Q: How does a binder grip a site made mostly of beta strands, where backbone groups need hydrogen-bond partners and greasy side chains lie beside charged ones?

A: It has to match both backbone and side chains. Here the target is a bacterial gamma-butyrobetaine hydroxylase-like N-terminal domain-containing protein, and the binder is a nanobody. The structures are models, so every effect on binding is a prediction.

Q: These are the sequences, numbered sequentially rather than by an antibody scheme.

Target: MSPQKLEIENSDTLKITWNDNSVDKIKLVDLRKNCPCAICSSQEPGSDEMIVRRYIDSQVQVASISPVGQYAINIIWKDGHNTGIYEYDYLKELAGKFKVN

Starting nanobody, the first template: QVQLQESGGGLVQPGGSLRLSCAASGLTDSTKAMGWFRQAPGKEREFVAMINWRGGNTDYADSVKGRFTISRDNGKNTVYLQMDSLKPEDTAVYYCAAAPFYIRGIGNERSFDSWGQGTQVTVSS

Computed backbone of the complex, before any changes:
Amino acid sequence: MSPQKLEIENSDTLKITWNDNSVDKIKLVDLRKNCPCAICSSQEPGSDEMIVRRYIDSQVQVASISPVGQYAINIIWKDGHNTGIYEYDYLKELAGKFKVN
Amino acid sequence: QVQLQESGGGLVQPGGSLRLSCAASGLTDSTKAMGWFRQAPGKEREFVAMINWRGGNTDYADSVKGRFTISRDNGKNTVYLQMDSLKPEDTAVYYCAAAPFYIRGIGNERSFDSWGQGTQVTVSS
């Protein structure tokens, strides 16, 4: 399953239309929080840090999206973070986990 | 394997019109969008317009809205850029490009994985 169309809705949501015409929506903040790159995925919840977990706008605004093979996208964020490669199966997983109306 | 060949560039006076064509060969089922970029001397390549290959939806850079029109002929695997009311600042090499998905609102060259060699458009009196 692969995307045919990607859109940013309301400046905060990635809308994915898949090649079977089904639609998923994922909040940009959830994409950023769940970035699969080695640095981001090593940030485990439940550490003893007391952290305000708010992202600044540039960390959750998309600068570009590029294809990676036929199986993933790379999301480049406006803060310059560009190491996250989101496999299509992972995007489906996130869409199911973080449903948006 | 996707090959894109631009044509229709040339010299035109301010206020004039020009139509670019991009013939595509080797398109696969995975090609979902085509578009145009341009690069003026000393500047970065910039987005001009793109079209959803199946759906016909279009997106334009603010600098060309109302003056340029992108269209397609899927039967001939060809995309067109009609350029009206041309200005000297439209002078650039224009590149045709294709992408594996259509991305609305984020006209960025990184989304496009196939590129033509470019055609020169010069707008001068």

In the first round, the binder's P100, in CDR3, rests against the target's P67. Does P100D weaken predicted binding?

A: Yes, greatly, and the complex can no longer be modelled with confidence. Aspartate probably costs both a nonpolar contact and proline's restraint on the loop.

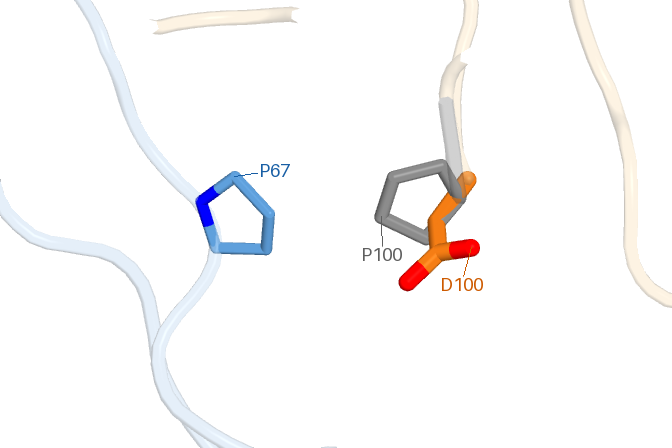
P100D beside target P67, with the old side chain gray, the new one orange and target residues blue. The close-ups each come from a single predicted structure, whose polar contacts are dashed; some don't hold up in repeat predictions, and the text doesn't count them.

Q: The binder's F101 nestles among target P3, Q4, L6, I65, P67 and I73. What does F101Y do to affinity?

A: It lowers predicted affinity sharply, leaving no reliable pose. The added hydroxyl may be hard to accommodate in this largely nonpolar pocket.

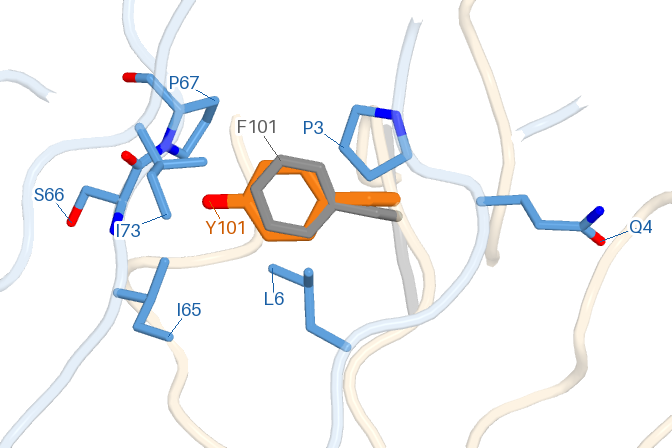
F101Y among target P3, Q4, L6, I65, P67 and I73.

Q: The binder's Y102 pairs its backbone with target Q4 and L6 and leans on K5. What's the verdict on Y102R?

A: Very unfavourable: predicted binding is far weaker and the pose uncertain. Arginine would put a positive charge beside the target's lysine, a plausible cause.

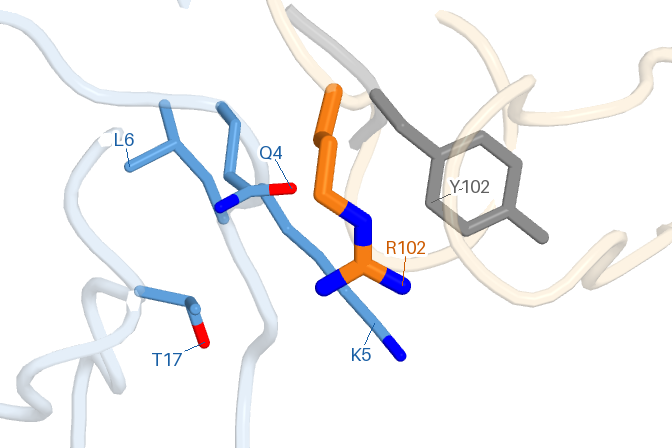
Y102R, overlaid on the template's pose, near target Q4, K5 and L6.

Q: Next to that tyrosine, the binder's I103 touches target L6 and I65. Should Y102K/I103L go into affinity maturation?

A: No, it seems to undermine modelled binding badly, and no dependable pose emerges. Repulsion from K5 may recur, though leucine's different shape could also matter. The starting design remains the template.

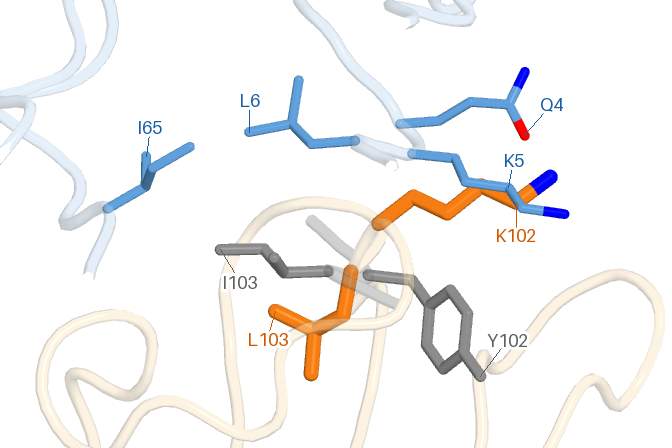
Y102K/I103L, overlaid on the template's pose, with target Q4, K5, L6 and I65.

Q: The binder's R54, in CDR2, grazes target Q4 and N21, while Y102 lies against K5. Does R54E/Y102F make a weaker binder?

A: No, a stronger one by prediction, and it becomes the template. F102 keeps the backbone pairing and the K5 contact, so the hydroxyl looks dispensable. E54 has no lasting partner. Less positive charge near K5 may help, but neither mutation is isolated.

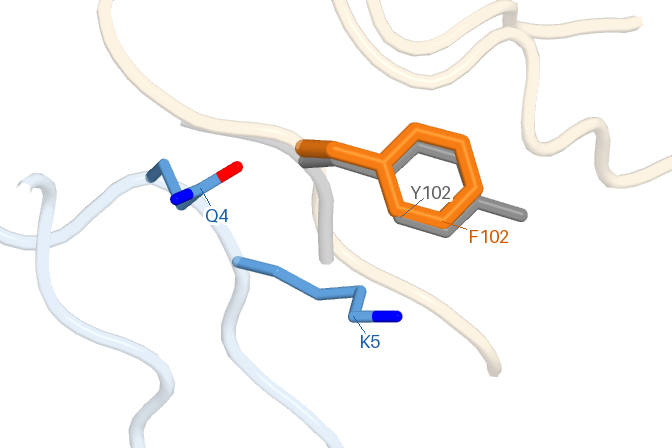
Y102F beside target Q4 and K5.

Q: On the binder, K32 in CDR1 touches target Q4, G55 has no regular partner, and I106 meets target I8 and I65. What does K32N/G55D/I106V do?

A: It raises predicted affinity, and all three carry forward. N32 still touches Q4, now joined by E54, and D55 forms a salt bridge with K5. V106 keeps isoleucine's contacts, reaches target V62 and pairs its backbone with I65. Charge matching and a snugger fit could both contribute.

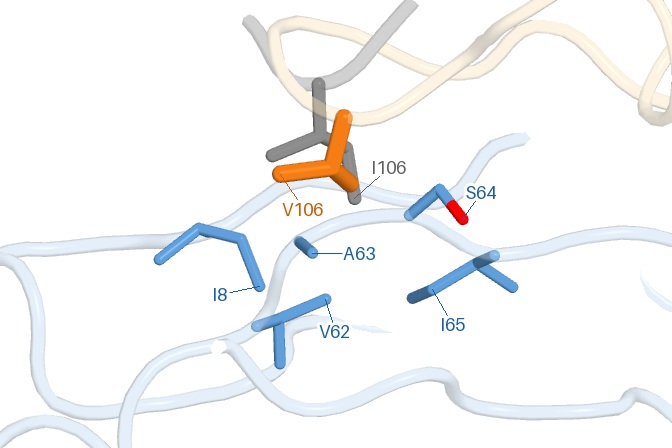
I106V among target I8, V62, A63, S64 and I65.

Q: The binder's R110 only skims target S66, P67 and I76. What's the verdict on R110S?

A: Favourable: predicted binding improves, making this the template. S110 hydrogen-bonds to the backbone of target I65. The binder's R104 and G107 gain backbone bonds to I8 and A63, and F101 regains contact with I65, although V106 lets go of I65 and N108 loses a bond to S64. The small residue seems to let CDR3 resettle along the strands.

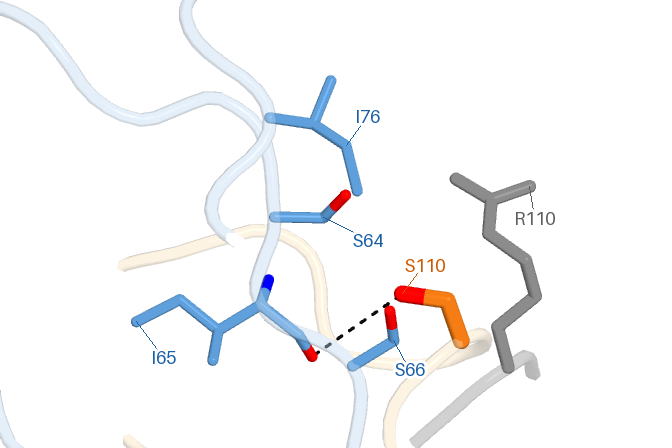
R110S near target S64, I65, S66 and I76.

Q: The binder's E54 touches target Q4, G107 pairs with the backbone of A63, and D113 makes no consistent contact. Should E54N/G107N/D113I go into maturation?

A: Yes, it seems to boost modelled binding, and the template takes all three. N54 hydrogen-bonds to Q4 and I113 settles against target P67. N107 gives up the backbone bond, but V106 now touches A63 and S110 bonds to S66 as well. The gains presumably outweigh that loss, with no single mutation earning the credit.

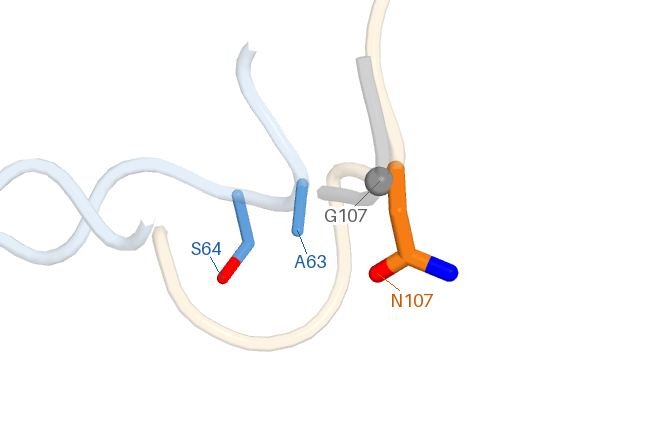
G107N beside target A63 and S64.

Q: Back to the binder's F101, in its pocket between target P3, L6, I65 and I73. Does F101I weaken binding?

A: No, predicted binding is essentially unchanged, and the template keeps phenylalanine. I101 reaches only K5 and L6. S110 loses its bond to I65 and I113 leaves P67, while V106 regains I65 and N107 pairs with A63. That rearrangement may compensate for the emptier pocket.

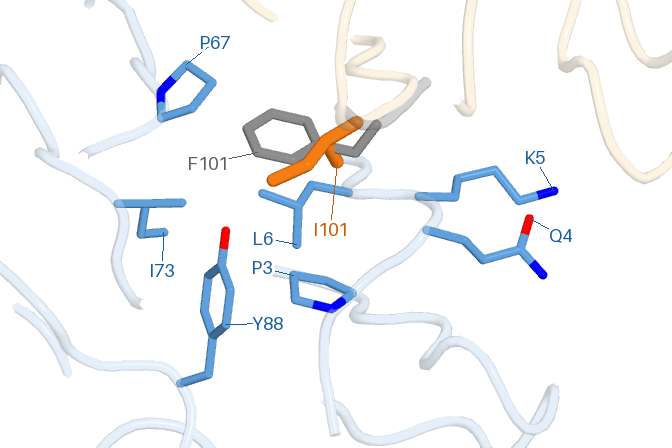
F101I with target P3, Q4, K5, L6, P67, I73 and Y88.

Q: The binder's S110 hydrogen-bonds to target I65 and S66. What does the reversal S110R do to affinity?

A: Nothing meaningful; predicted affinity holds steady, and serine stays. R110 trades those bonds for contact with S64. Serine's earlier advantage apparently depends on the surrounding residues, which have since changed.

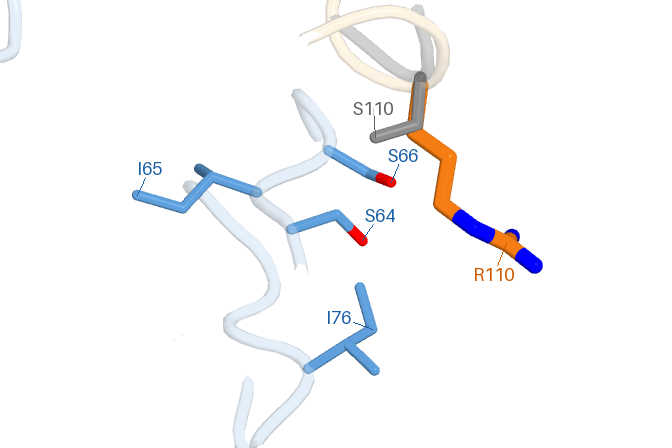
S110R near target S64, I65, S66 and I76.

Q: The binder's N54 bonds to target Q4, F101 fills its pocket, and F102 lies against K5. What's the verdict on N54G/F101H/F102Y?

A: Unfavourable, with far weaker predicted binding. G54 loses Q4, and Y102 keeps phenylalanine's contacts. H101 hydrogen-bonds to target Y88 and the P3 backbone but leaves I65, P67 and I73. R104's salt bridge to target E7 and I113's contact with P67 also go. The new polar bonds probably cannot repay these losses.

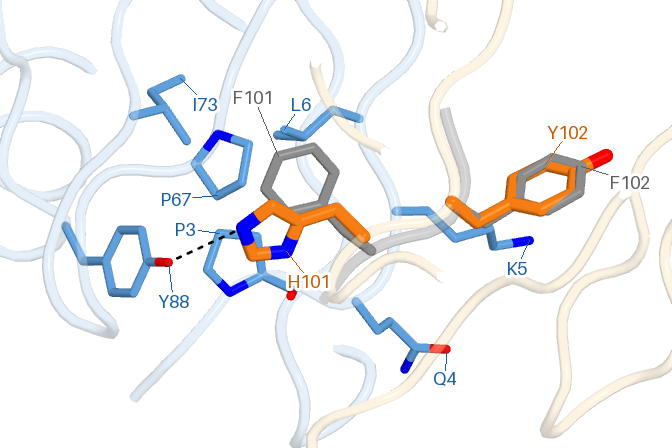
F101H/F102Y with target P3, Q4, K5, L6, P67, I73 and Y88.

Q: The binder's F102 pairs with target Q4 and L6, R104 pairs with L6 and I8 while bridging to E7, and S111 brushes I65 and P67. Should F102V/R104P/S111D go forward?

A: No, predicted binding suffers severely, with no trustworthy pose. Proline lacks both the backbone NH for strand pairing and the charge for E7. That makes it a natural suspect, though the other mutations may share the blame.

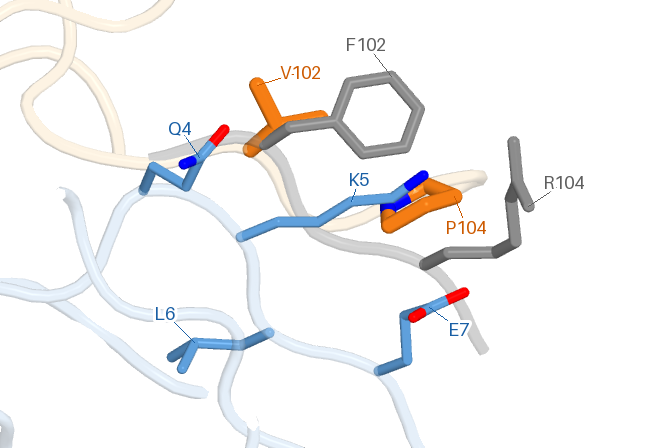
F102V/R104P along target Q4, K5, L6 and E7.

Q: With the binder's S110 bonded to target I65 and S66, and S111 just reaching I65 and P67, does S110G/S111E weaken binding?

A: Yes, by a wide predicted margin. G110 loses the hydrogen bonds, E111 makes only glancing contacts, and N108 picks up target S64. Since arginine is tolerated without those bonds, glycine's flexibility or an unpaired glutamate may matter more.

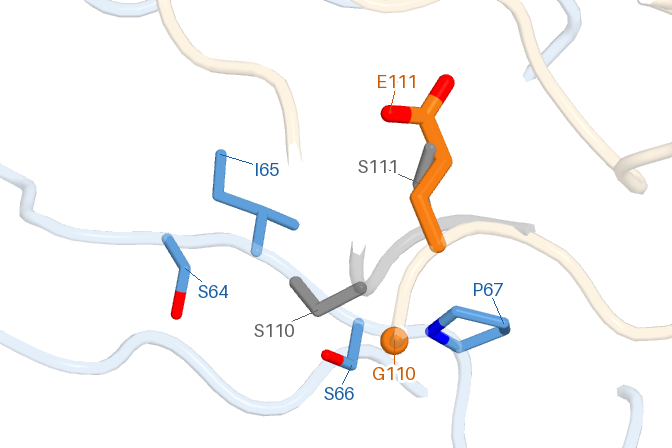
S110G/S111E along target S64, I65, S66 and P67.

Q: The binder's N54 hydrogen-bonds to target Q4, and S110 to I65 and S66. What does N54W/S110I do to affinity?

A: Predicted affinity falls steeply, and the pose becomes uncertain. Bulky, hydrophobic residues replace small polar ones, so crowding or stranded polar groups could be responsible at either position.

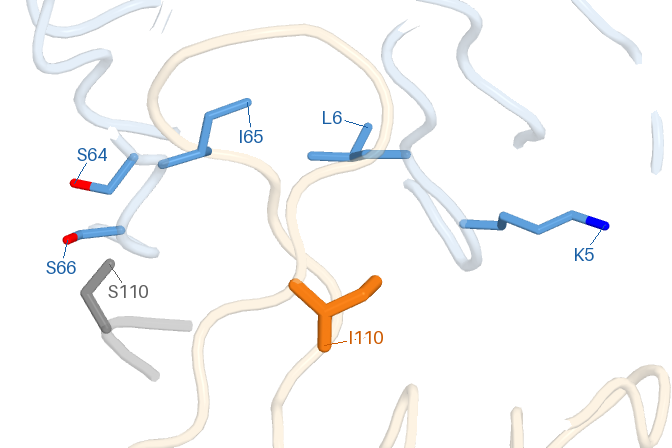
S110I, overlaid on the template's pose, near target S64, I65 and S66.

Q: The binder's N32 touches target Q4, F102 covers K5, and R104 bridges to E7. What's the verdict on N32K/F102D/R104E?

A: Strongly unfavourable for predicted binding. The backbone pairing survives and K32 still meets Q4. E104 forms a salt bridge with K5 but sits near the like-charged E7. Meanwhile D55 loses K5, N54 its packing against Q4, and I103 its contact with L6. Backbone pairing alone seems insufficient when the side chains are mismatched.

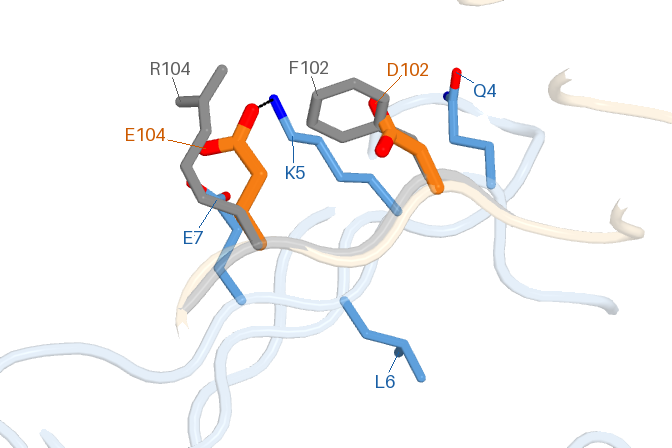
R104E/F102D along target Q4, K5, L6 and E7.

Q: The binder's N57, in CDR2, lightly contacts target K5, and F101 occupies its usual pocket. Should N57R/F101Y go into maturation?

A: No, modelled binding is much weaker. R57 brings positive charge close to K5, and Y101 stays in the pocket but loses I65. Both could hurt, and tyrosine has already fared poorly here on its own.

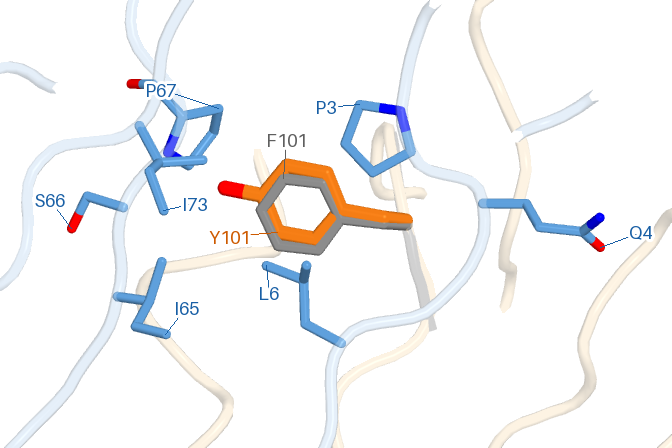
F101Y among target P3, Q4, L6, I65, P67 and I73.

Q: The binder's G105 makes only faint contact with target I8. Does G105D weaken binding?

A: Yes, heavily, in the prediction. D105 is just as loosely in touch with I8, but R104 loses its backbone bond to that residue and V106 leaves A63. Glycine probably permits a turn that positions both neighbours.

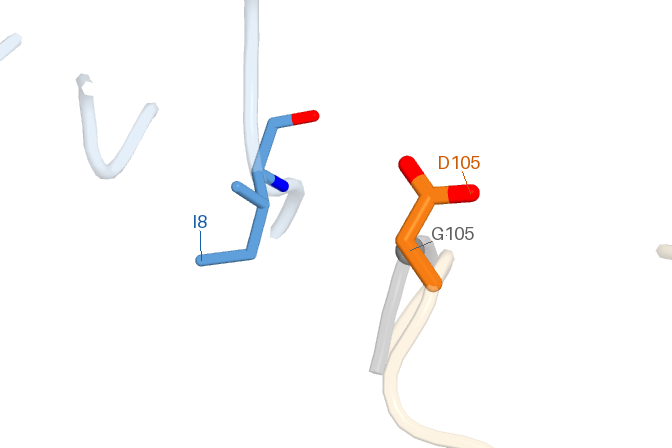
G105D beside target I8.

Q: The binder's S30 grazes target Q70, N52 grazes Q4 and K5, and F101 sits in its pocket. What does S30L/N52E/F101L do?

A: It lowers predicted affinity a great deal. L30 and E52 remain marginal, and L101 touches only Q4 and L6. N54 loses Q4 and D55 loses K5, despite new contacts from V106 and S111 to I65 and from N108 to S64. Isoleucine is tolerated at 101, so losing the ring may not explain this; CDR2's lost grip could.

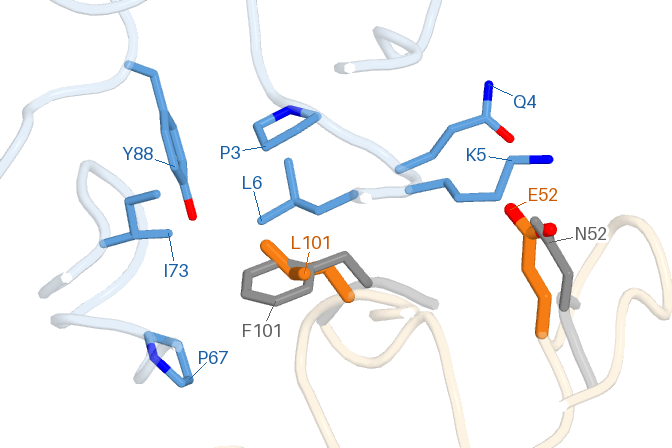
F101L/N52E with target P3, Q4, K5, L6, P67, I73 and Y88.

Q: Which design comes out best overall?

A: The template from round eight, carrying K32N/R54N/G55D/Y102F/I106V/G107N/R110S/D113I. It is predicted to bind far better than the start, with a confidently modelled interface.

Its sequence: QVQLQESGGGLVQPGGSLRLSCAASGLTDSTNAMGWFRQAPGKEREFVAMINWNDGNTDYADSVKGRFTISRDNGKNTVYLQMDSLKPEDTAVYYCAAAPFFIRGVNNESSFISWGQGTQVTVSS

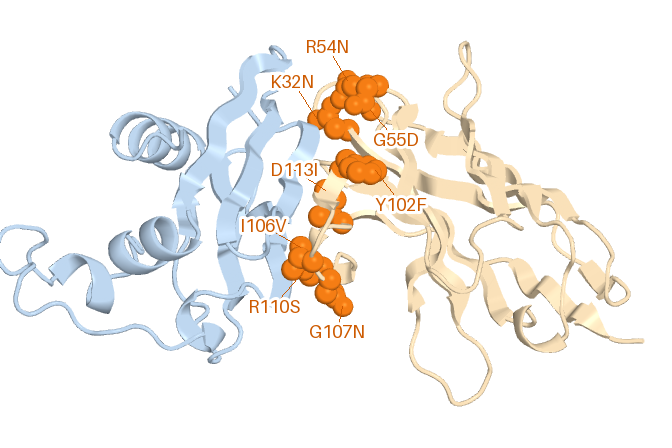
The final complex, with the target pale blue, the binder pale orange and side chains that differ from the start as orange spheres.

Q: So what does this target want from a binder?

A: The predictions favor a CDR3 that lies alongside the target's strand, with binder positions 102 and 104 pairing to the backbone of Q4, L6 and I8. They favor an aromatic ring at 102 against K5, and arginine at 104 facing E7. Nonpolar residues do the rest of the packing: phenylalanine in the pocket at 101, where isoleucine also serves, I103 against L6 and I65, V106 against I8, and P100 and I113 against P67.

Around that core, the favored design offers asparagines at 32 and 54 to Q4, aspartate at 55 to K5, and serine at 110 to I65 and S66, though arginine is tolerated there.

The predictions argue against replacing P100 or G105 with aspartate, putting a polar ring at 101, or bringing positive charge close to K5. Proline or glutamate at 104 and acids at 111 also look risky, though those appear only in combinations.